Q: The target is a GyrI-like domain-containing protein from Intrasporangiaceae: MAGIEYVVKSLPPVRLVQTTGRVAHLSELGPTIGPAFQRLTGGLARAGVHVGPESLAWYDGDADGTTWGVGYPTSLETVDVEGAEVGDLPACERALTVVHRGSMATIGDAWRGLGEAVAARGLTGYGPCREVYLETPMDDPEAWVTELQQPVS

The starting binder is a nanobody: QVQLVESGGGSVQAGGSLRLSCAASGTLSSNFVMGWFRQAPGKEREGVAALGSYFSWTYYADSVKGRFTVSLDNAKNTVYLQMNSLKPEDTALYYCAAVDDTGDGLLSPESYDYWGQGTQVTVSA

Folding the sequences together gives this model.
């Protein structure tokens, strides 16, 4: 793969302070999650809840649909902020990962490329997969760095 | 407009294998989902397996998990259903289906807009 590196990793369990939802169409993910994430971040800030610099979205699905969540790693067991909850992502022994450098407008291309790489390796992807926002400079969305993590079996 | 053409059906003894193919023509969105369904005489059409193009997830009915594998060949716009360890109860007309975008109901026929004509699979004891 010219210029794209796919790396196999284990994934740790992660506790999140988050907001979650469902979508009927995958084209709705960005328009839905973006505003939800902004509301979460603002609500946590107003309540004085500390959040680290790193955040993530996750996606999970079964035959009945696709759910999503977005939030921040936390040591909290509960949170008293409207629209926020504490939840856990399970550990994963094996995930195929890729780093996306660019704006969220092209993140879908990166997910589809990762899916092709999983298939080319004879692997099967499952959820929850993770979209980890490593660098998110506010005034330069093209400089964002995001790691995509697809659990595989 | 999307057209789906299944092939690979046939007769096989129990314990055997078959591979179904579904060639898609026309334009699907980059978020498309394809699925396999089956209908035995006197029964309703049921979901068998599905594969979405966006995330690397596959979905299977409980009755086929571990025996059937769905896969996609993007270069040929073709989805496959590898059926191993076939049983007489797998006898049915198998349909390929597609939809431009769905986030739920992946094994529900009502979520799909495009359908093939079906290919018969017959498994004898």
């Amino acid at each position: 793969m010219a210029g794209i590196e796919y790396v196999v990793k284990s994934l740790p369990p992660v506790r999140l302070v988050q907001t979650t939802g469902r979508v009927a169409h995958l084209s709705e993910l960005g328009p839905t999650i973006g505003p939800a994430f902004q509301r979460l971040t603002g609500g946590l800030a107003r309540a004085g809840v500390h959040v680290g610099p790193e955040s993530l979205a996750w996606y999970d699905g079964d035959a009945d649909g696709t759910t999503w969540g977005v939030g921040y790693p936390t040591s909290l067991e509960t949170v008293d902020v409207e629209g926020a909850e504490v939840g856990d992502l399970p550990a994963c022994e094996r995930a195929l990962t890729v780093v996306h450098r660019g704006s969220m407008a092209t993140i879908g291309d990166a997910w589809r490329g990762l899916g092709e790489a999983v298939a080319a390796r004879g692997l099967t992807g499952y959820g929850p997969c993770r979209e980890v926002y490593l660098e998110t400079p506010m005034d330069d969305p093209e400089a964002w760095v995001t790691e995509l993590q697809q659990p595989v079996s | 407009q999307v057209q789906l053409v299944e092939s690979g059906g046939g007769s096989v003894q129990a314990g055997g294998s078959l591979r179904l193919s579904c060639a898609a023509s026309g334009t699907l969105s980059s978020n498309f989902v394809m699925g396999w369904f089956r209908q035995a005489p006197g029964k309703e059409r049921e979901g068998v397996a599905a594969l979405g193009s966006y995330f690397s997830w596959t979905y299977y009915a409980d009755s086929v998990k571990g025996r059937f594998t769905v896969s996609l060949d993007n270069a040929k716009n073709t989805v496959y259903l590898q059926m191993n360890s076939l049983k007489p109860e797998d006898t049915a007309l198998y349909y390929c289906a597609a939809v431009d975008d769905t986030g739920d109901g992946l094994l529900s026929p009502e979520s799909y807009d495009y359908w093939g004509q079906g290919t018969q699979v017959t498994v004898s004891a």

A: Every structure and outcome here reflects a computed picture of the interface rather than a laboratory measurement.

Q: What happens on mutating binder Asp101 to Leu, in the CDR3 loop?

A: Predicted affinity decreases sharply. Asp101 rests against target His25 and Leu26, and hydrogen-bonds to the backbone of Leu26 and Ser27 and to the Ser27 side chain. Leucine's side chain cannot make such bonds, which may be why the variant has no reliable placement on the target.

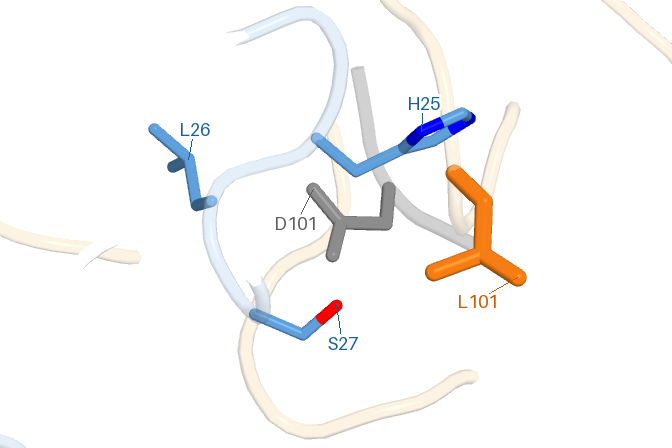
Binder Asp101 to Leu, overlaid on the parent's pose, with the old side chain gray, the new one orange and target His25, Leu26 and Ser27 blue. The close-ups each come from a single predicted structure, whose polar contacts are dashed; the discussion ignores those that don't recur across predictions.

Q: And binder Asp101 to Asn?

A: This is also a large predicted loss, with no dependable bound arrangement. Asparagine has nearly the same shape and can still hydrogen-bond, but it is neutral and swaps an accepting oxygen for a donor group. That suggests target Leu26 and Ser27 favor the charged carboxylate itself.

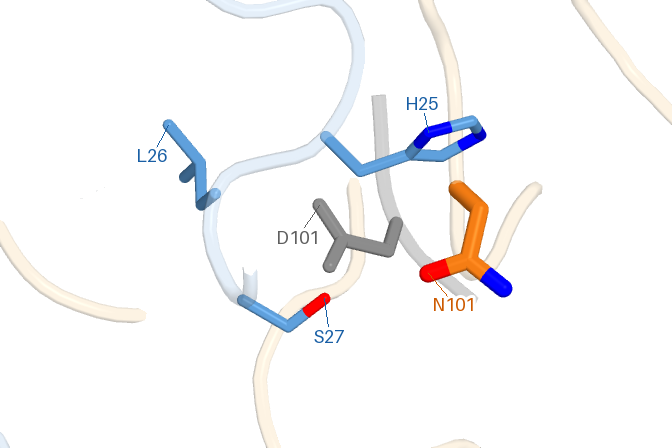
Binder Asp101 to Asn, overlaid on the parent's pose beside target His25, Leu26 and Ser27.

Q: What about binder Ser56 to His, in CDR2?

A: Predicted binding is improved, and this variant becomes the parent. Serine makes a backbone hydrogen bond with target Gly125. Histidine gives that up and lies against Gly115, where the absence of a side chain plausibly leaves room for a ring on the helix surface. Other contacts shift too: binder Asn74 settles against target Glu116, while binder Ser30 stops packing against target Arg112.

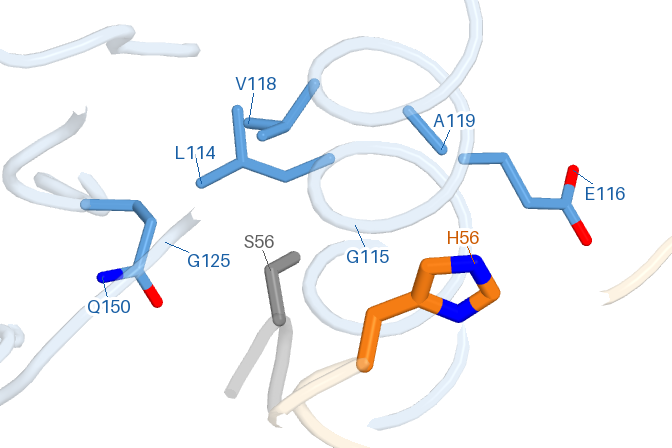
Binder Ser56 to His, near target Gly115, Glu116, Ala119 and Gly125.

Q: How does binder Leu107 to Ile fare, in CDR3?

A: The modelled interaction gets weaker. Leucine only grazes target Ala63, and isoleucine has no consistent contact. Binder Tyr59 also loses its packing against target Asp62 and Ala63, and binder Asp101 its bond to target Leu26, despite some added contacts elsewhere. Branching closer to the backbone may disturb the loop's shape.

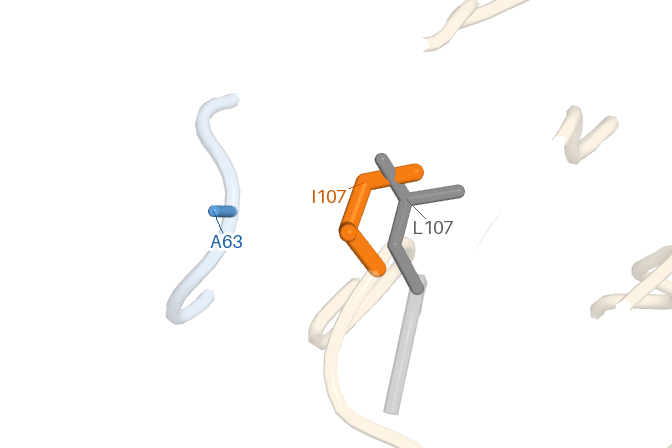
Binder Leu107 to Ile, beside target Ala63.

Q: What does binder Ser53 to Lys do, in CDR2?

A: Predicted binding is greatly reduced. Serine sits at the edge of contact with target Arg112, and with lysine the nanobody cannot be placed with confidence. A long, positive side chain could repel that arginine or crowd the loop.

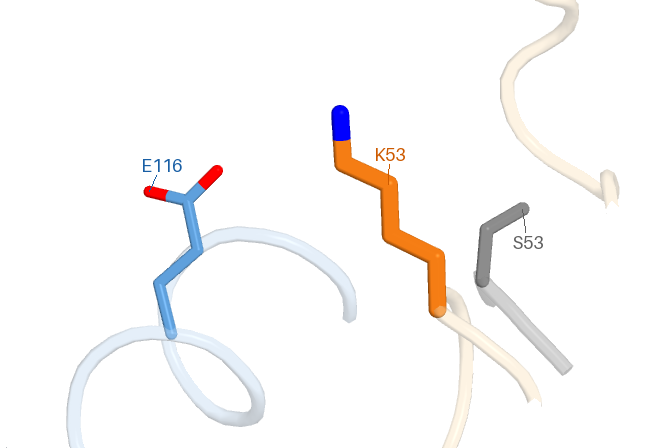
Binder Ser53 to Lys, shown with target Glu116.

Q: And binder Ser53 to Arg?

A: Again there is a large predicted loss, and the binding geometry is uncertain. Serine's light touch on target Arg112 seems to suit this spot. Since both replacements are long and positive, they cannot separate the effect of size from that of charge.

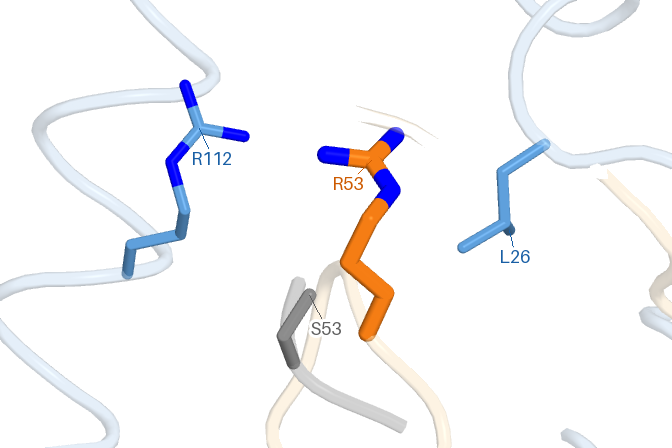
Binder Ser53 to Arg, shown with target Leu26 and Arg112.

Q: What does binder Asp101 to Leu give in the parent carrying His56?

A: The modelled interaction gets much weaker, as before. In this parent, Asp101 still bonds to target Leu26 and Ser27, and its backbone bonds to His25. Leucine leaves no trustworthy complex, so His56 apparently cannot make up for losing the polar side chain.

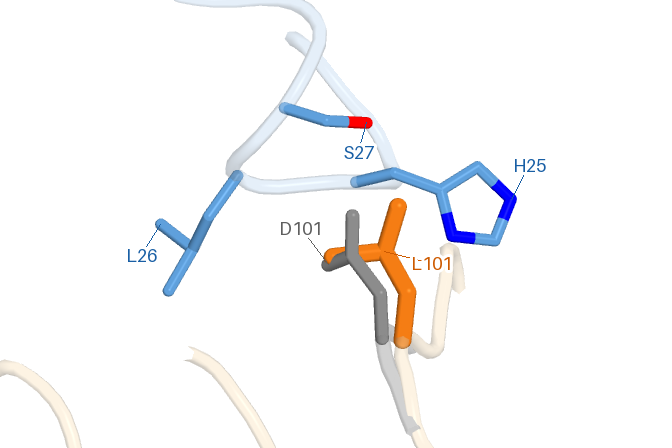
Binder Asp101 to Leu, overlaid on the His56 parent's pose beside target His25, Leu26 and Ser27.

Q: How about binder Asp101 to Gln?

A: Predicted affinity decreases steeply, and no clear binding mode emerges. Glutamine is polar, but neutral and longer than aspartate, so it probably cannot reproduce the bonds to target Leu26 and Ser27.

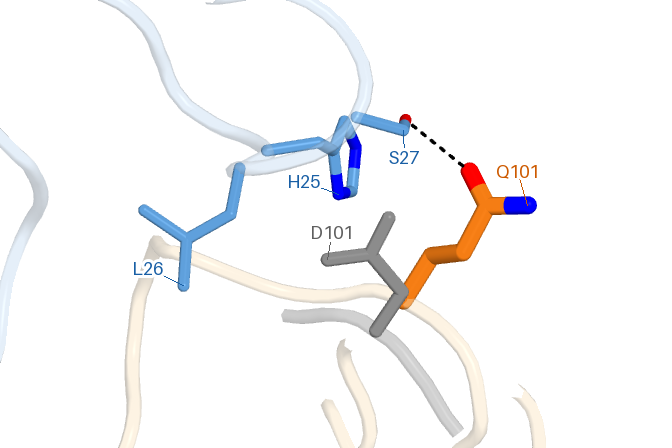
Binder Asp101 to Gln, beside target His25, Leu26 and Ser27.

Q: What comes of binder Gly103 to Trp, in CDR3?

A: It brings a predicted gain, and Trp103 joins His56 in the parent. Glycine offers only backbone hydrogen bonds, to target Ala24 and Gly65. Tryptophan keeps the Ala24 bond and lays its ring against Val23, Leu26, Leu29 and Thr66. Covering this largely hydrophobic patch is the likely benefit. Meanwhile, binder Trp57 trades contact with target Gly61 for packing against Gly125 and Gln150.

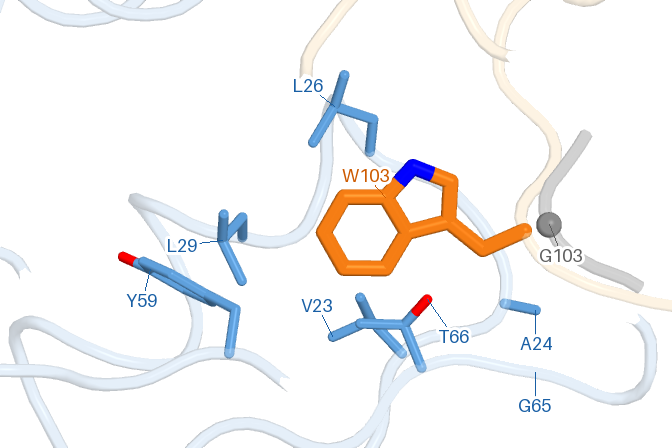
Binder Gly103 to Trp, among target Val23, Ala24, Leu26, Leu29 and Thr66.

Q: What about binder Phe55 to Leu, in CDR2?

A: Predicted binding is much reduced. Phenylalanine nestles against target Tyr59, Trp111 and Cys129, whereas the leucine variant has no convincing fit. Being hydrophobic seems insufficient here, perhaps because this aromatic cluster needs the reach and flat face of a ring.

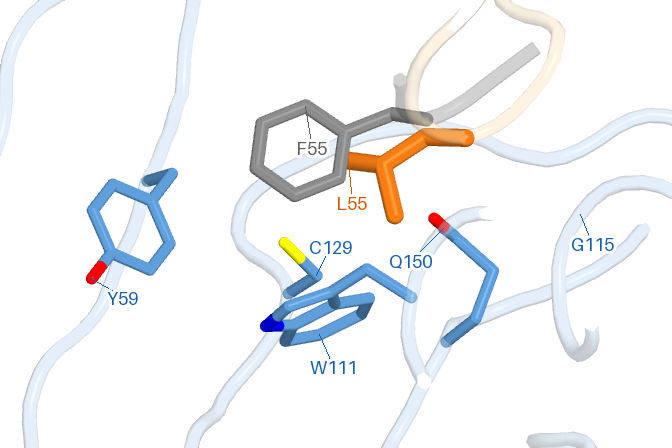
Binder Phe55 to Leu, overlaid on the parent's pose near target Tyr59, Trp111 and Cys129.

Q: And binder Ser30 to Asp, in CDR1?

A: Predicted binding is essentially unchanged, and the parent keeps serine. Ser30 touches target Arg112 and hydrogen-bonds to it through its backbone. Aspartate retains the touch without the bond and comes close to target Asp109. Any attraction to the arginine may be offset by that neighboring negative charge.

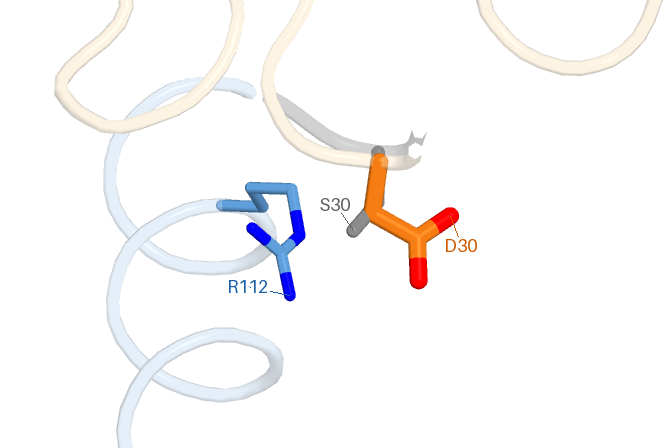
Binder Ser30 to Asp, beside target Arg112.

Q: How does binder Leu106 to Asn turn out, in CDR3?

A: The result is a large predicted loss. Leu106 leans on target Ala63, and their backbones share a hydrogen bond. Asparagine could in principle keep that bond, yet the variant lacks a reliable position. The nonpolar side chain may help hold the loops together.

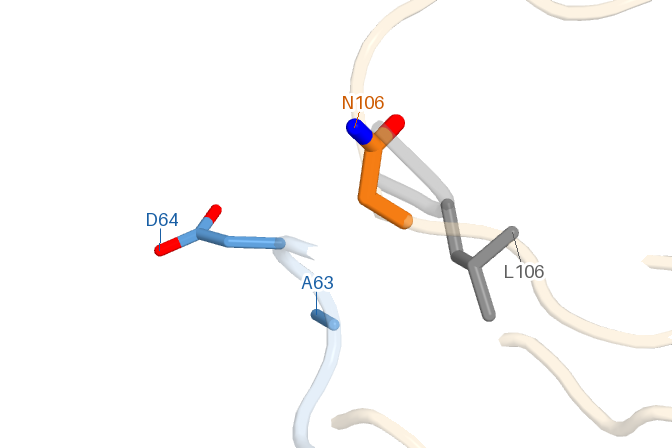
Binder Leu106 to Asn, overlaid on the parent's pose beside target Ala63 and Asp64.

Q: What happens with binder Phe55 to Gly?

A: Predicted affinity decreases greatly, leaving the complex poorly defined. Glycine removes the whole side chain that meets target Tyr59, Trp111 and Cys129, and may loosen the loop as well. Together with the leucine variant, this points to a need for the ring.

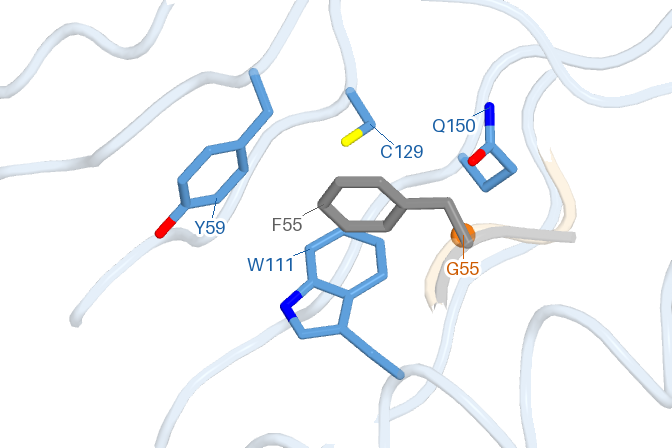
Binder Phe55 to Gly, overlaid on the parent's pose near target Tyr59, Trp111 and Cys129.

Q: And binder Trp57 to Tyr, in CDR2?

A: The modelled interaction gets far weaker. Tryptophan spans target Tyr59, Asp60, Gly125, Tyr126, Gly127 and Cys129, and both touches and hydrogen-bonds to Gln150. With tyrosine, the nanobody's placement is uncertain. Although it too is aromatic and can donate a hydrogen bond, its smaller ring probably cannot cover this surface while reaching Gln150.

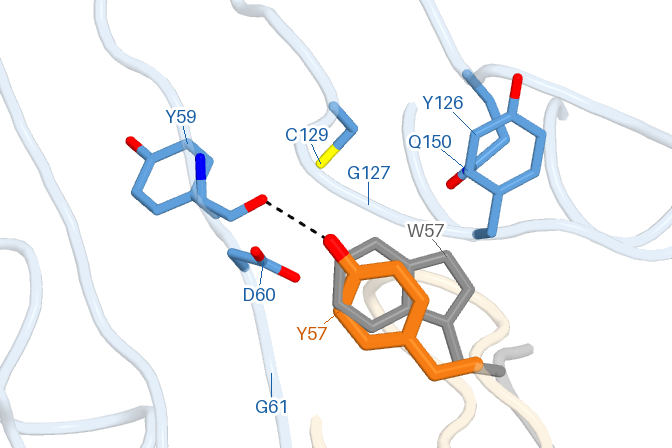
Binder Trp57 to Tyr, among target Tyr59, Asp60, Tyr126, Cys129 and Gln150.

Q: What does binder Tyr54 to Asp do, in the same loop?

A: Predicted binding is severely reduced, with no dependable complex. Tyrosine fits against target Leu26, Gly108, Trp111 and Arg112. Aspartate might seem a partner for the arginine, but it likely sacrifices the ring's packing and puts a charge against nonpolar surface.

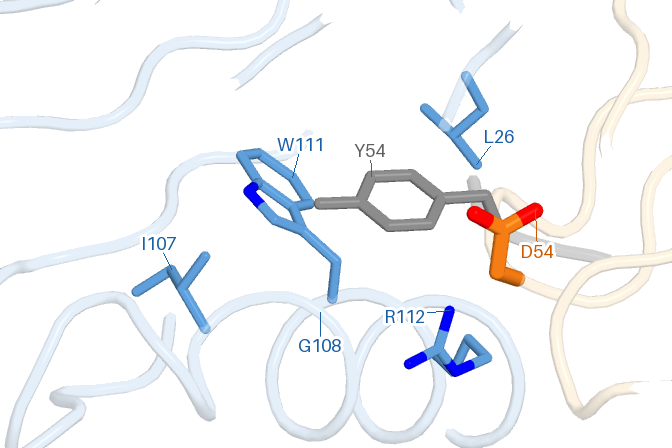
Binder Tyr54 to Asp, overlaid on the parent's pose near target Leu26, Gly108, Trp111 and Arg112.

Q: How about binder Asp101 to Tyr?

A: A large predicted loss follows. Aspartate's bonds to target Leu26 and Ser27 persist in this parent, and the tyrosine variant finds no convincing fit. Bulk may contribute, but what leucine, asparagine, glutamine and tyrosine all lack is a short, negatively charged side chain.

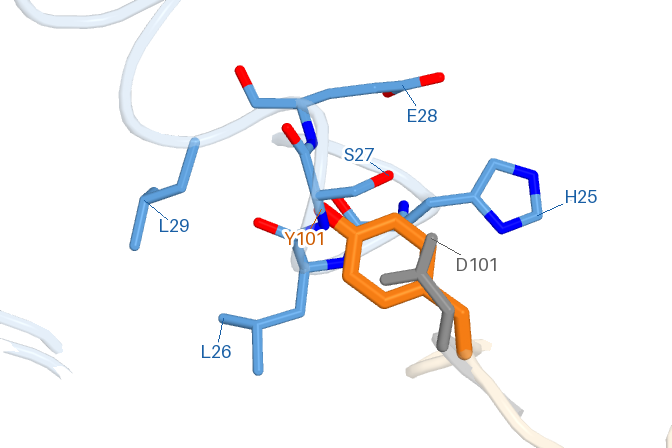
Binder Asp101 to Tyr, overlaid on the parent's pose beside target His25 through Leu29.

Q: What comes of binder His56 to Gly?

A: Predicted affinity decreases, so histidine stays. It now lies against target Gly115 and Glu116, while glycine makes no lasting contact. Binder Tyr54 also loses its packing against target Arg112. As with the comparison to serine, a side chain that reaches the helix appears useful.

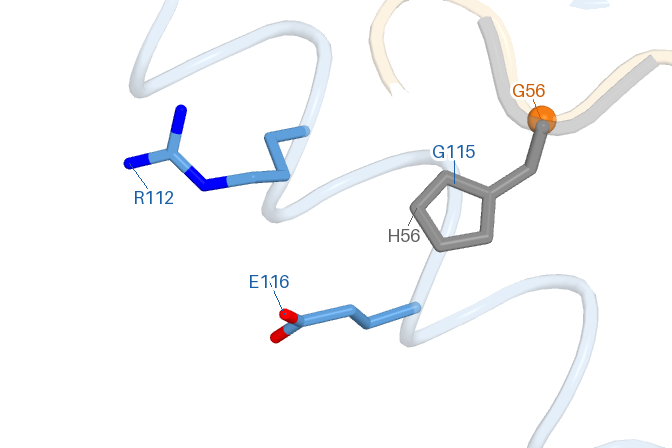
Binder His56 to Gly, near target Arg112, Gly115 and Glu116.

Q: And binder Leu106 to Phe?

A: The modelled interaction gets stronger, and Phe106 enters the parent. It keeps leucine's backbone bond and packing with target Ala63 and extends to Gly65. Nearby, binder Trp103 gains contact with target Tyr59 and a backbone bond with Thr66, while binder Gly105 shifts its backbone bond from target Ala63 to Asp64. A broader nonpolar side chain may seat the loop better, which also fits the predicted loss with asparagine.

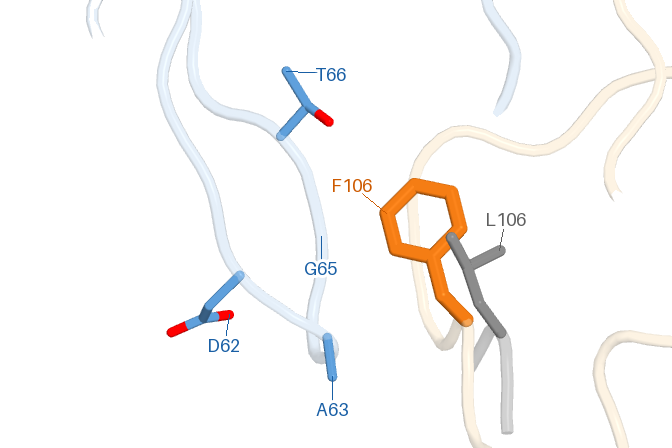
Binder Leu106 to Phe, beside target Asp62, Ala63, Gly65 and Thr66.

Q: Which design comes out best overall?

A: The one combining binder Ser56 to His, Gly103 to Trp and Leu106 to Phe. Its predicted binding is greatly improved over the start, and its interface is modelled with confidence.

Its sequence is: QVQLVESGGGSVQAGGSLRLSCAASGTLSSNFVMGWFRQAPGKEREGVAALGSYFHWTYYADSVKGRFTVSLDNAKNTVYLQMNSLKPEDTALYYCAAVDDTWDGFLSPESYDYWGQGTQVTVSA

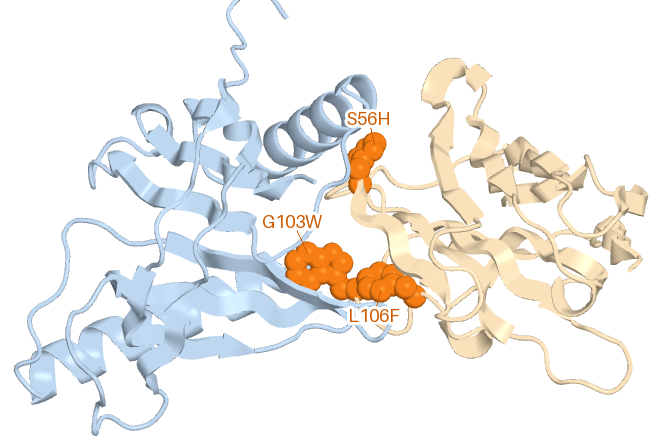
The whole final complex, with the target pale blue, the binder pale orange and the side chains that differ from the start as orange spheres.

Q: What does this target want from a binder?

A: In the binder's CDR2, the predictions favor a run of rings. Tyr54 sits against target Leu26, Trp111 and Arg112, and Phe55 against target Tyr59, Trp111 and Cys129. His56 reaches the target helix at Gly115, and Trp57 covers a broad surface while bonding to target Gln150.

In CDR3, they favor aspartate at 101 to accept hydrogen bonds from target Leu26 and Ser27, tryptophan at 103 for the hydrophobic patch around target Val23 and Leu29, and a large nonpolar residue at 106, with phenylalanine the best tried, against target Ala63 and Gly65.

They disfavor neutral replacements for binder Asp101, smaller side chains at 54 through 57, long positive ones at 53, asparagine at 106 and isoleucine at 107, while aspartate at 30 offers nothing. Even conservative swaps at the main contacts bring large predicted losses, whereas the predicted gains come from keeping those residues and adding rings beside them.